The target is the transmembrane NikM subunit of a nickel transport complex from Edwardsiella.

Target sequence: MLAKTMHLLIPLGLLLILNAASAHEFLIKPEKSQLSAGESVRVEAISSHIFMVNEEMENLSDVTLALYQGGVSTPLPLHEQPQHNTLDAQVVLPQAGSALLVGHRLPQIWCETTEGMLPGDRATLEAQGKKVISVNRYEKFAKTLLNPTPGDTTYQQALGQKLELILLTNPADIKGNGKIKVQSLLDGQPLQSTINITYDGYSQEYKTYLANQQSDSQGIAEFTITQPGLWLLHAGITQSQPQADINKHDLRATLVFPIAE

Starting nanobody, numbered sequentially along the chain: QVQLVESGGGLVQPGRSLRLSCAASGYTISFAEMAWYRQAPGKQRELVASILDETLISYADSVKGRFTISRDNGKNTVYLQMNSLKPEDTAVYYCNVEGSGYWGQGTQVTVSS

Here is the predicted structure of the unmutated complex.
Amino acid sequence: MLAKTMHLLIPLGLLLILNAASAHEFLIKPEKSQLSAGESVRVEAISSHIFMVNEEMENLSDVTLALYQGGVSTPLPLHEQPQHNTLDAQVVLPQAGSALLVGHRLPQIWCETTEGMLPGDRATLEAQGKKVISVNRYEKFAKTLLNPTPGDTTYQQALGQKLELILLTNPADIKGNGKIKVQSLLDGQPLQSTINITYDGYSQEYKTYLANQQSDSQGIAEFTITQPGLWLLHAGITQSQPQADINKHDLRATLVFPIAE
Amino acid sequence: QVQLVESGGGLVQPGRSLRLSCAASGYTISFAEMAWYRQAPGKQRELVASILDETLISYADSVKGRFTISRDNGKNTVYLQMNSLKPEDTAVYYCNVEGSGYWGQGTQVTVSS
């Protein structure tokens, strides 16, 4: 009885896996968030279902990481850690105050084909005899606030990522609980979108966020912070036909920030 | 209120060099993909070079090895160093935030034979 039902579900499960290219969120997770000037910390560039165990190591050539502090952006070398399914870096905080880690999962082209989602552009896949339905570009952005500091305005800096989340409330002004405002930007302009929030340890279920809000005409949403720890904001948008040779451009952004006890 | 302002164009002899600058205001370019395009009279606008960061730079085949794109995030400025200029490089050069509607007014580069 049950064995026959399971055989009928296997083909459907395979079809659901074919969209895995857009299933993971890209984020930068620091081992700790409070740092003195000159202090070093390990950080991970990870692809996972929201603060879950690292499920997939991104290719080293597909990810960039930088440290932004005081108007200066410094590239950070990444290293493969395949035993942990992650890329990592050592980060030295150059000056006292807050900093931003800035991550980019570079554009990847995947096509929807009659055989499912396949990596590659139209020309490559058609040369292999594939029937291309849609040429899709997938791009992900990440920021992580380090060392939130009273009076330091780093938390609200717009850095020009194509899809960008910025905090309008300094996390240093929140102790355990409070309210935080966030703004979403597309090409530096306010974006009305769904913004999701969660914290490290909330859920291990696929795409399960604590809450969401629709941002207003200025791209602003407000969330209640209920505990100390590491928090994550997420937004996403799909642009239709942004170029003659691209049918969809899927953009996702994460913003990680700590809340102190 | 985003503005991109190109400068550094001019008339030069073949084999000489020019450096174009693009100063951005109203938009922080630190983590934006920036590009130079050019358009010769009667032709379509074409990509010349793009930069996301120092590890992700692309050039049109016709300019590889001669042109160098760079950025100074502290000055919110993108550069195009153009060496070994040829008459076919004659065009108006435009600065662009890639994938956006933000374009500069352009700067003329003329390479006379």
């Amino acid at each position: 009885m049950l064995a026959k039902t399971m055989h009928l579900l296997i083909p459907l499960g395979l079809l659901l896996i074919l969209n895995a290219a857009s299933a993971h969120e890209f984020l930068i997770k620091p081992e700790k968030s409070q740092l003195s000037a000159g202090e070093s910390v390990r950080v991970e560039a990870i692809s996972s279902h929201i603060f879950m165990v690292n499920e997939e190591m991104e290719n080293l050539s597909d990810v960039t990481l930088a440290l932004y502090q005081g108007g200066v952006s410094t590239p950070l070398p990444l290293h493969e850690q395949p035993q942990h399914n992650t890329l990592d870096a050592q980060v030295v905080l150059p000056q006292a105050g807050s900093a931003l880690l800035v991550g980019h999962r570079l554009p990847q082209i995947w096509c929807e084909t009659t055989e499912g989602m396949l990596p590659g552009d139209r020309a490559t896949l058609e040369a292999q005899g594939k029937k291309v339905i849609s040429v899709n570009r997938y791009e992900k952005f990440a920021k992580t606030l380090l060392n939130p500091t009273p009076g330091d305005t780093t938390y609200q800096q717009a850095l020009g990522q194509k899809l960008e989340l910025i905090l309008l409330t300094n996390p240093a002004d929140i102790k355990g609980n409070g309210k935080i405002k966030v703004q979403s930007l597309l090409d530096g302009q306010p974006l009305q979108s769904t913004i999701n929030i969660t914290y490290d340890g909330y859920s291990q279920e696929y795409k399960t966020y604590l809450a969401n809000q629709q941002s207003d005409s200025q791209g602003i949403a407000e969330f209640t912070i209920t505990q100390p720890g590491l928090w994550l904001l997420h937004a996403g948008i799909t642009q239709s036909q942004p170029q003659a040779d691209i049918n969809k451009h899927d953009l996702r952004a994460t913003l990680v920030f700590p809340i102190a006890e | 209120q985003v503005q991109l302002v190109e400068s550094g164009g001019g008339l030069v002899q073949p084999g000489r060099s020019l450096r174009l600058s693009c100063a951005a205001s109203g938009y922080t370019i630190s983590f934006a993909e920036m590009a130079w395009y050019r358009q010769a009279p009667g032709k379509q606008r074409e990509l010349v070079a793009s930069i996301l960061d120092e590890t992700l730079i692309s050039y049109a085949d016709s300019v590889k090895g001669r042109f160098t794109i760079s950025r100074d995030n502290g000055k919110n400025t993108v550069y195009l160093q153009m060496n070994s200029l040829k008459p076919e490089d004659t065009a108006v050069y435009y600065c662009n935030v890639e994938g956006s509607g933000y374009w500069g007014q352009g700067t003329q580069v003329t390479v006379s034979s």

All structures and binding outcomes described here were predicted by computer rather than measured.

The first trial made the mutation L52V in the nanobody's CDR2, and predicted binding was essentially unchanged. Leucine had rested against the target's H104, whereas valine, one carbon shorter, only grazed it. That contact therefore seemed to contribute little. The starting design remained the template, meaning the best design so far and the basis for the next mutation.

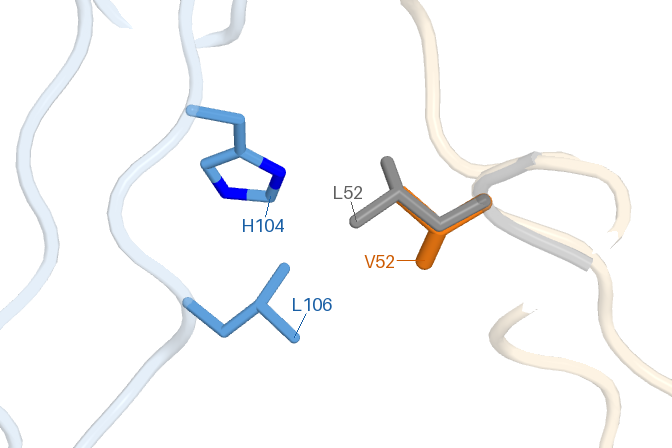
L52V near the target's H104 and L106, with the old side chain in gray, the new one in orange and target residues in blue. The close-ups each come from a single predicted structure, whose polar contacts are dashed; some don't hold up in repeat predictions, and the text doesn't count them.

T28N, in CDR1, sharply reduced predicted binding. Threonine had hydrogen-bonded to the backbone of the target's A158 and packed against its L159. Asparagine can also form hydrogen bonds, but it reaches farther and lacks threonine's methyl group, so it may have fitted this spot poorly. The variant could not be placed on the target with confidence, and the template kept T28.

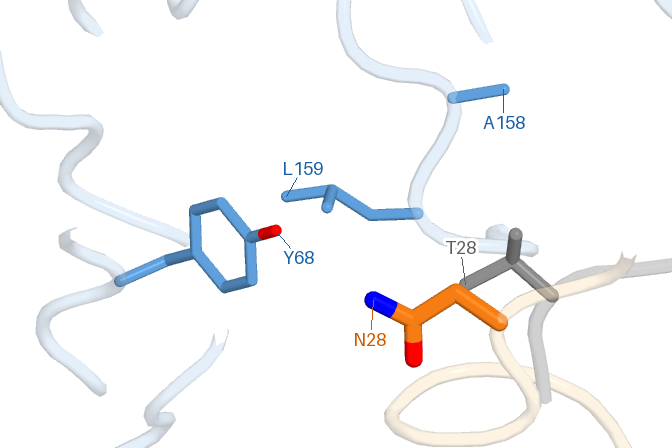
T28N beside the target's Y68, A158 and L159.

Pairing F31H in CDR1 with Y102W in CDR3 also caused a large reduction in predicted binding. F31 had sat in a mostly hydrophobic patch formed by the target's A66, Y68, S73, V102 and L159, with a backbone-to-backbone hydrogen bond to L159. The nanobody's Y102 had lain against the target's D187, hydrogen-bonding to that residue's backbone and to Q189.

Histidine is smaller and more polar than phenylalanine, while tryptophan is bulkier than tyrosine and has no hydroxyl. Either could have disturbed the fit, and no reliable binding arrangement emerged to tell them apart. Both were dropped.

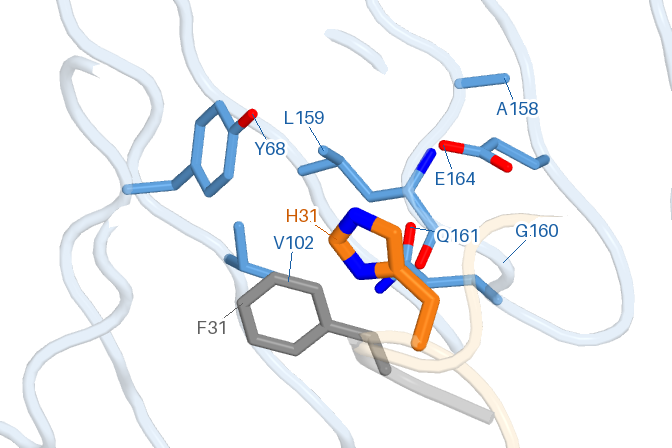
F31H overlaid on the template's pose, near target residues including Y68, V102 and L159.

With F31M alone, predicted binding was again greatly reduced, and the nanobody's placement was uncertain. Methionine is hydrophobic, but it is a flexible chain where phenylalanine is a flat, rigid ring. The patch around the target's Y68, V102 and L159 appeared to need that shape as well as a nonpolar surface, so F31 stayed.

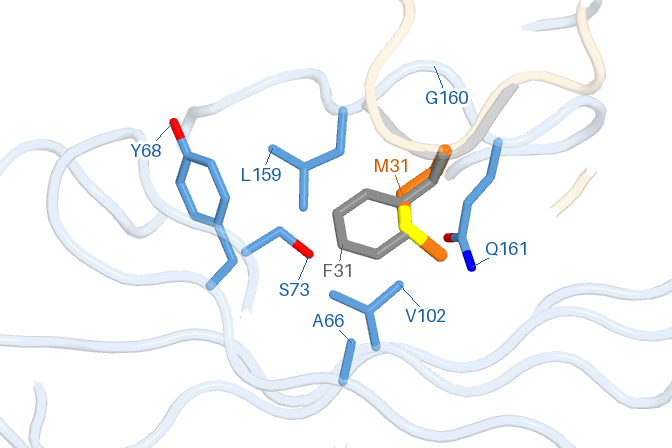
F31M overlaid on the template's pose, among target residues including A66, Y68, S73, V102 and L159.

T28S reduced predicted binding, though less severely than T28N had, and gave no dependable model of the complex. Serine retains the hydroxyl that could bond to the backbone of the target's A158 but gives up the methyl group. Together, the two substitutions suggested that threonine's branched shape mattered, perhaps for packing against the target's L159. The template was left as it was.

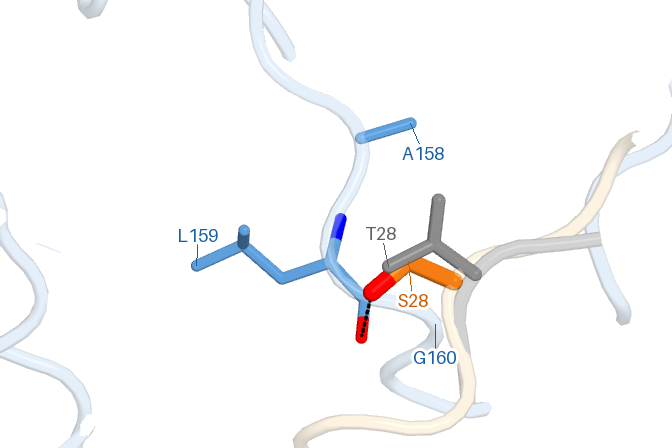
T28S next to the target's A158, L159 and G160.

The next trial, Y102G, reduced predicted binding by a wide margin. Glycine removed the ring that had covered the target's D187, along with the hydroxyl available for hydrogen bonding, and it probably loosened the end of CDR3 too. No convincing complex was found. Since neither glycine nor the earlier tryptophan-containing pair had helped, tyrosine was retained.

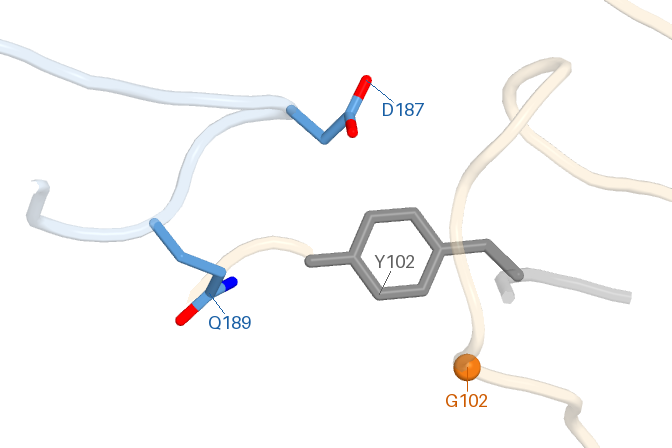
Y102G with the target's D187 and Q189.

D53T and E54G went into CDR2 together, and predicted binding was reduced. The original residues had only brushed the target, D53 at T64 and E54 at P75, so their contacts did not explain the result. Removing two negative charges or adding a flexible glycine might have altered the loop, but the variant's position was too uncertain to say. Neither mutation was kept.

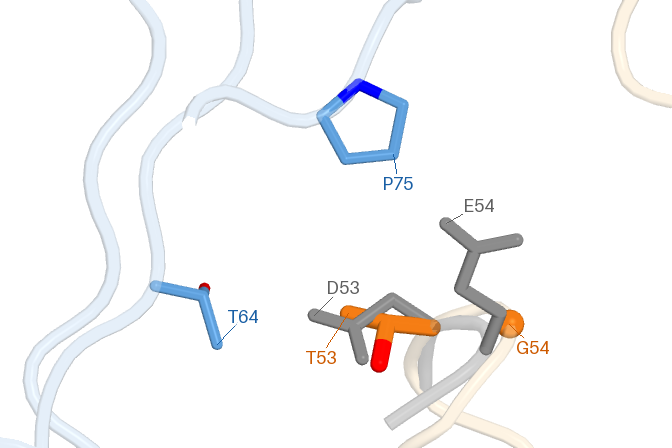
D53T and E54G overlaid on the template's pose, near the target's T64 and P75.

A steep reduction in predicted binding followed S100N in CDR3. The small serine had been tucked against the target's D187, and the larger asparagine may have crowded that spot or changed the loop's preferred shape. Without a trustworthy structure for the variant, both explanations remained guesses. The template kept its serine.

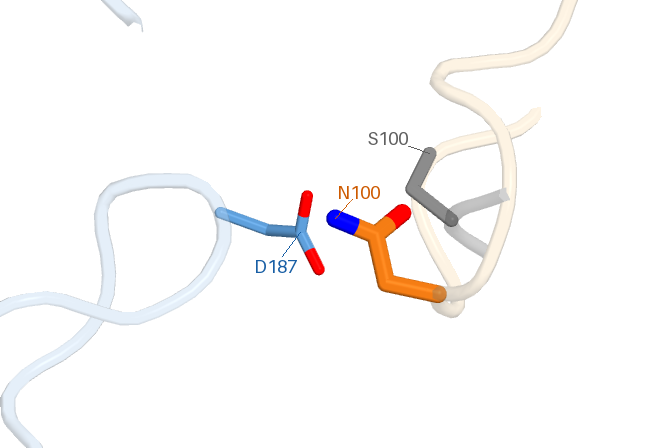
S100N beside the target's D187.

S30I, in CDR1, improved predicted binding. Serine had made only glancing contact with the target's L159, whereas isoleucine packed against Y68, S73 and L159. These target residues belonged to the patch already used by the nanobody's F31, so the branched, nonpolar side chain probably helped by covering more of the same hydrophobic surface. This variant became the template.

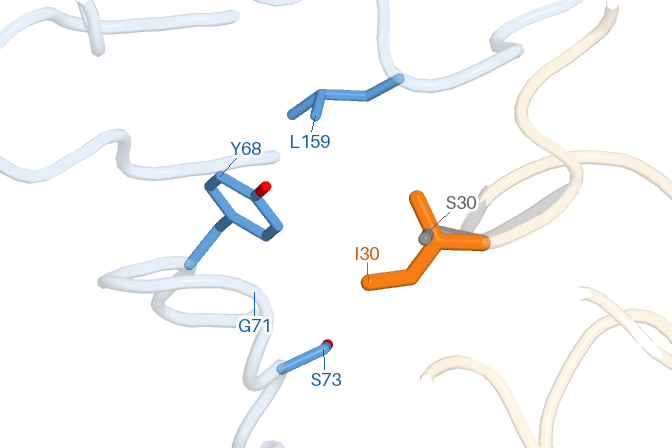
S30I with the target's Y68, G71, S73 and L159.

On that template, G26S in CDR1 and G99M in CDR3 together improved predicted binding further. Position 26 went from having no consistent contact to lightly touching the target's Q189. G99 had offered only a backbone hydrogen bond to the target's K162. Methionine preserved that bond and extended its side chain among the target's R137, P242, Q243, I246 and H249, where proline, isoleucine and the carbon-rich parts of the polar residues could accommodate a flexible, nonpolar group.

Other contacts shifted too. The nanobody's V2 now packed against the target's Q189, its E33 formed a salt bridge with R137, and its E98 backbone bonded to K162. Meanwhile, the target's D187 lost its packing with S100 and its backbone hydrogen bond with Y102. Methionine looked the likelier source of the gain, but neither mutation was tested alone, and both were carried forward.

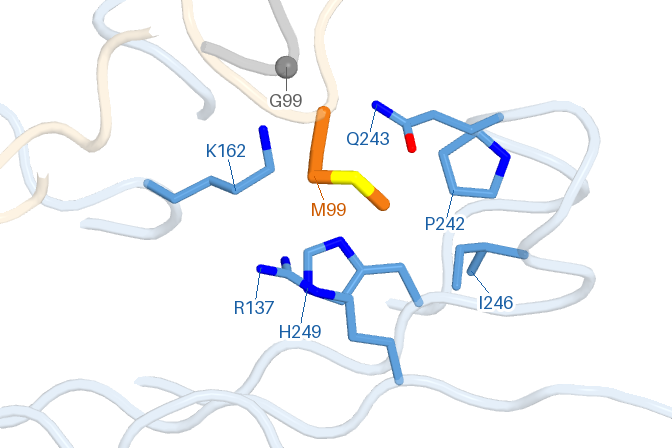
G99M among the target's R137, K162, P242, Q243, I246 and H249.

L56R in CDR2 left predicted binding reduced relative to the new template. Like leucine, arginine packed against the target's L106, and it added a hydrogen bond to the backbone of the target's S61. The nanobody's Y102 also regained its bond to the D187 backbone.

However, three nanobody residues lost target contacts: V2 with Q189, Y27 with G160, and E33 its salt bridge with R137. The long, charged side chain may have shifted the whole nanobody, costing more elsewhere than it gained locally. L56 was retained.

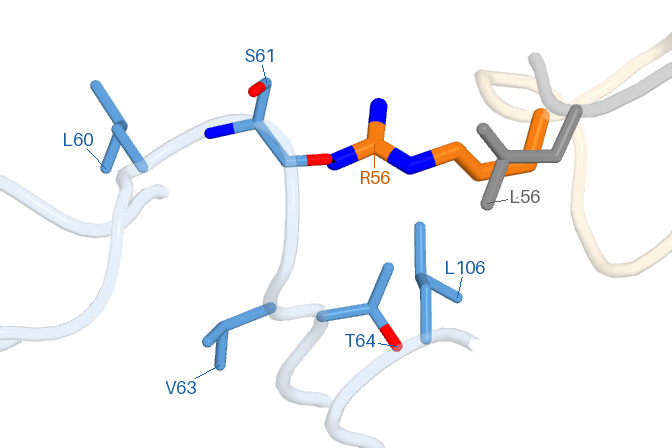
L56R near the target's L60, S61, V63, T64 and L106.

I29V removed a single carbon from CDR1, and predicted binding was drastically reduced, with no credible placement on the target. I29 had hardly touched the target's L159, so direct contact could not account for so large an effect. Isoleucine may instead have supported the loop from within, positioning its neighbors T28, I30 and F31. The mutation was discarded.

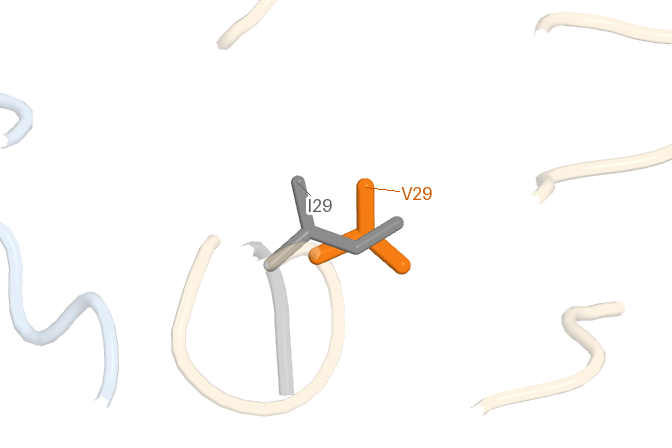
I29V overlaid on the template's pose, with no target residue close enough to be drawn.

Predicted binding improved with E98Q in CDR3. Glutamine kept the backbone hydrogen bond to the target's K162 and added a hydrogen bond to the target's Q243. It is nearly the same size as glutamate, but its neutral amide can donate hydrogen bonds as well as accept them. The new bond, the loss of charge or both could have supplied the benefit, and Q98 joined the template.

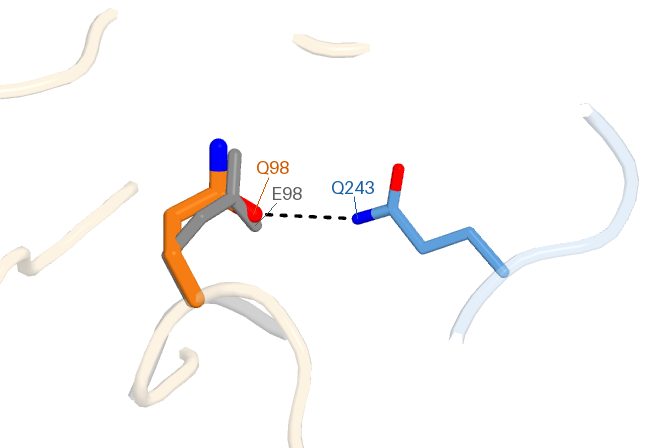
E98Q beside the target's Q243.

Y27P and E33N, both in CDR1, strongly reduced predicted binding. Y27 had packed against the target's G160, D187 and G188 and hydrogen-bonded to the G160 backbone. Proline would remove that broad aromatic surface and constrain the loop. E33 had formed the salt bridge with the target's R137, although it also lay near the target's negatively charged E139, so neutral asparagine would give up both an attraction and a repulsion. The complex could not be modelled confidently, the effects could not be separated, and the template stood.

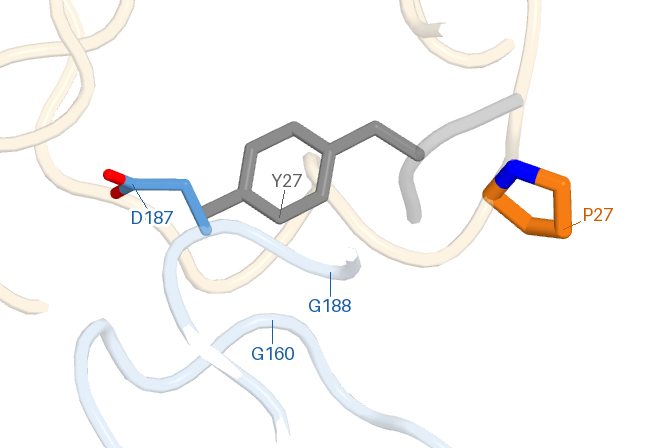
Y27P overlaid on the template's pose, with the target's G160, D187 and G188.

When T28Y was combined with I29V, predicted binding was heavily reduced and the nanobody had no well-defined position. In the template, T28 packed against the target's L159 and I29 just reached it. Tyrosine may have been too bulky for threonine's place, consistent with the earlier hints that shape mattered there. However, I29V had already caused a large reduction alone, so this trial said little about T28Y itself. Neither was adopted.

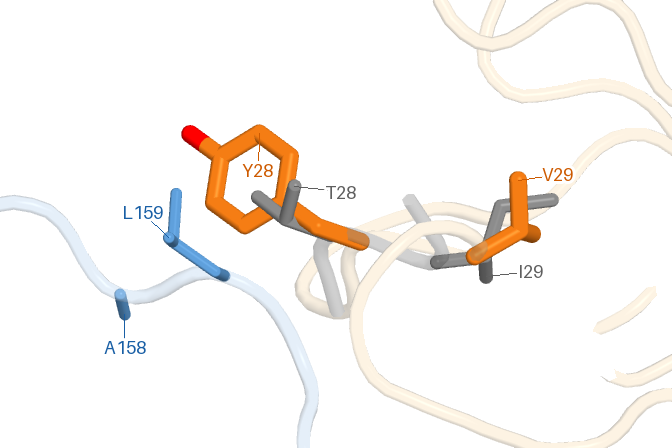
T28Y and I29V overlaid on the template's pose, near the target's A158 and L159.

The best design overall carried G26S, S30I, E98Q and G99M. Its predicted binding was greatly improved over the starting nanobody's, and its interface was modelled with confidence.

Final sequence: QVQLVESGGGLVQPGRSLRLSCAASSYTIIFAEMAWYRQAPGKQRELVASILDETLISYADSVKGRFTISRDNGKNTVYLQMNSLKPEDTAVYYCNVQMSGYWGQGTQVTVSS

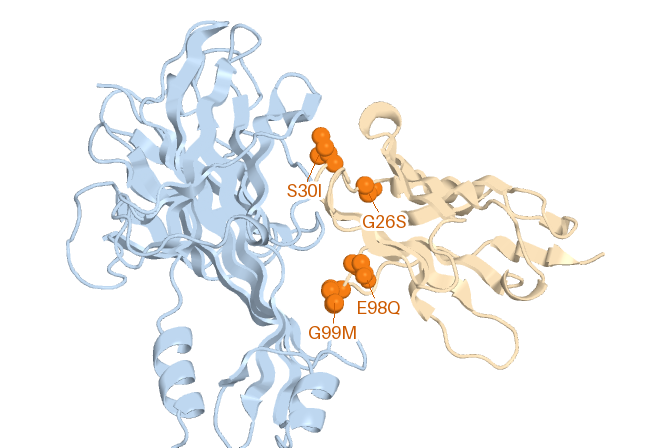
The whole final complex, with the target in pale blue, the nanobody in pale orange and the side chains that differ from the start as orange spheres.

For this target, the predictions favored a CDR1 that covered the hydrophobic patch around the target's Y68, V102 and L159. That meant an aromatic phenylalanine at nanobody position 31, a branched, nonpolar isoleucine at 30 and a compact threonine at 28, with isoleucine at 29 apparently supporting the loop. The best design also kept Y27 against the target's G160, D187 and G188, and E33 paired with its R137, though neither was tested alone.

In CDR3, the predictions favored a neutral amide at 98 to bond with the target's Q243 and, with less certain credit, a long, nonpolar methionine at 99 reaching toward its P242 and I246. Both held the target's K162 through their backbones. Serine was preferred at 100, as was tyrosine at 102 against the target's D187. In CDR2, position 52 tolerated a smaller hydrophobic residue, while leucine was favored over arginine at 56.

The changes to avoid, going by these predictions, were trimming or reshaping T28, I29 or F31, enlarging S100 to asparagine, stripping away the Y102 side chain, replacing D53 and E54 together, and gaining a hydrogen bond in CDR2 at the expense of contacts elsewhere.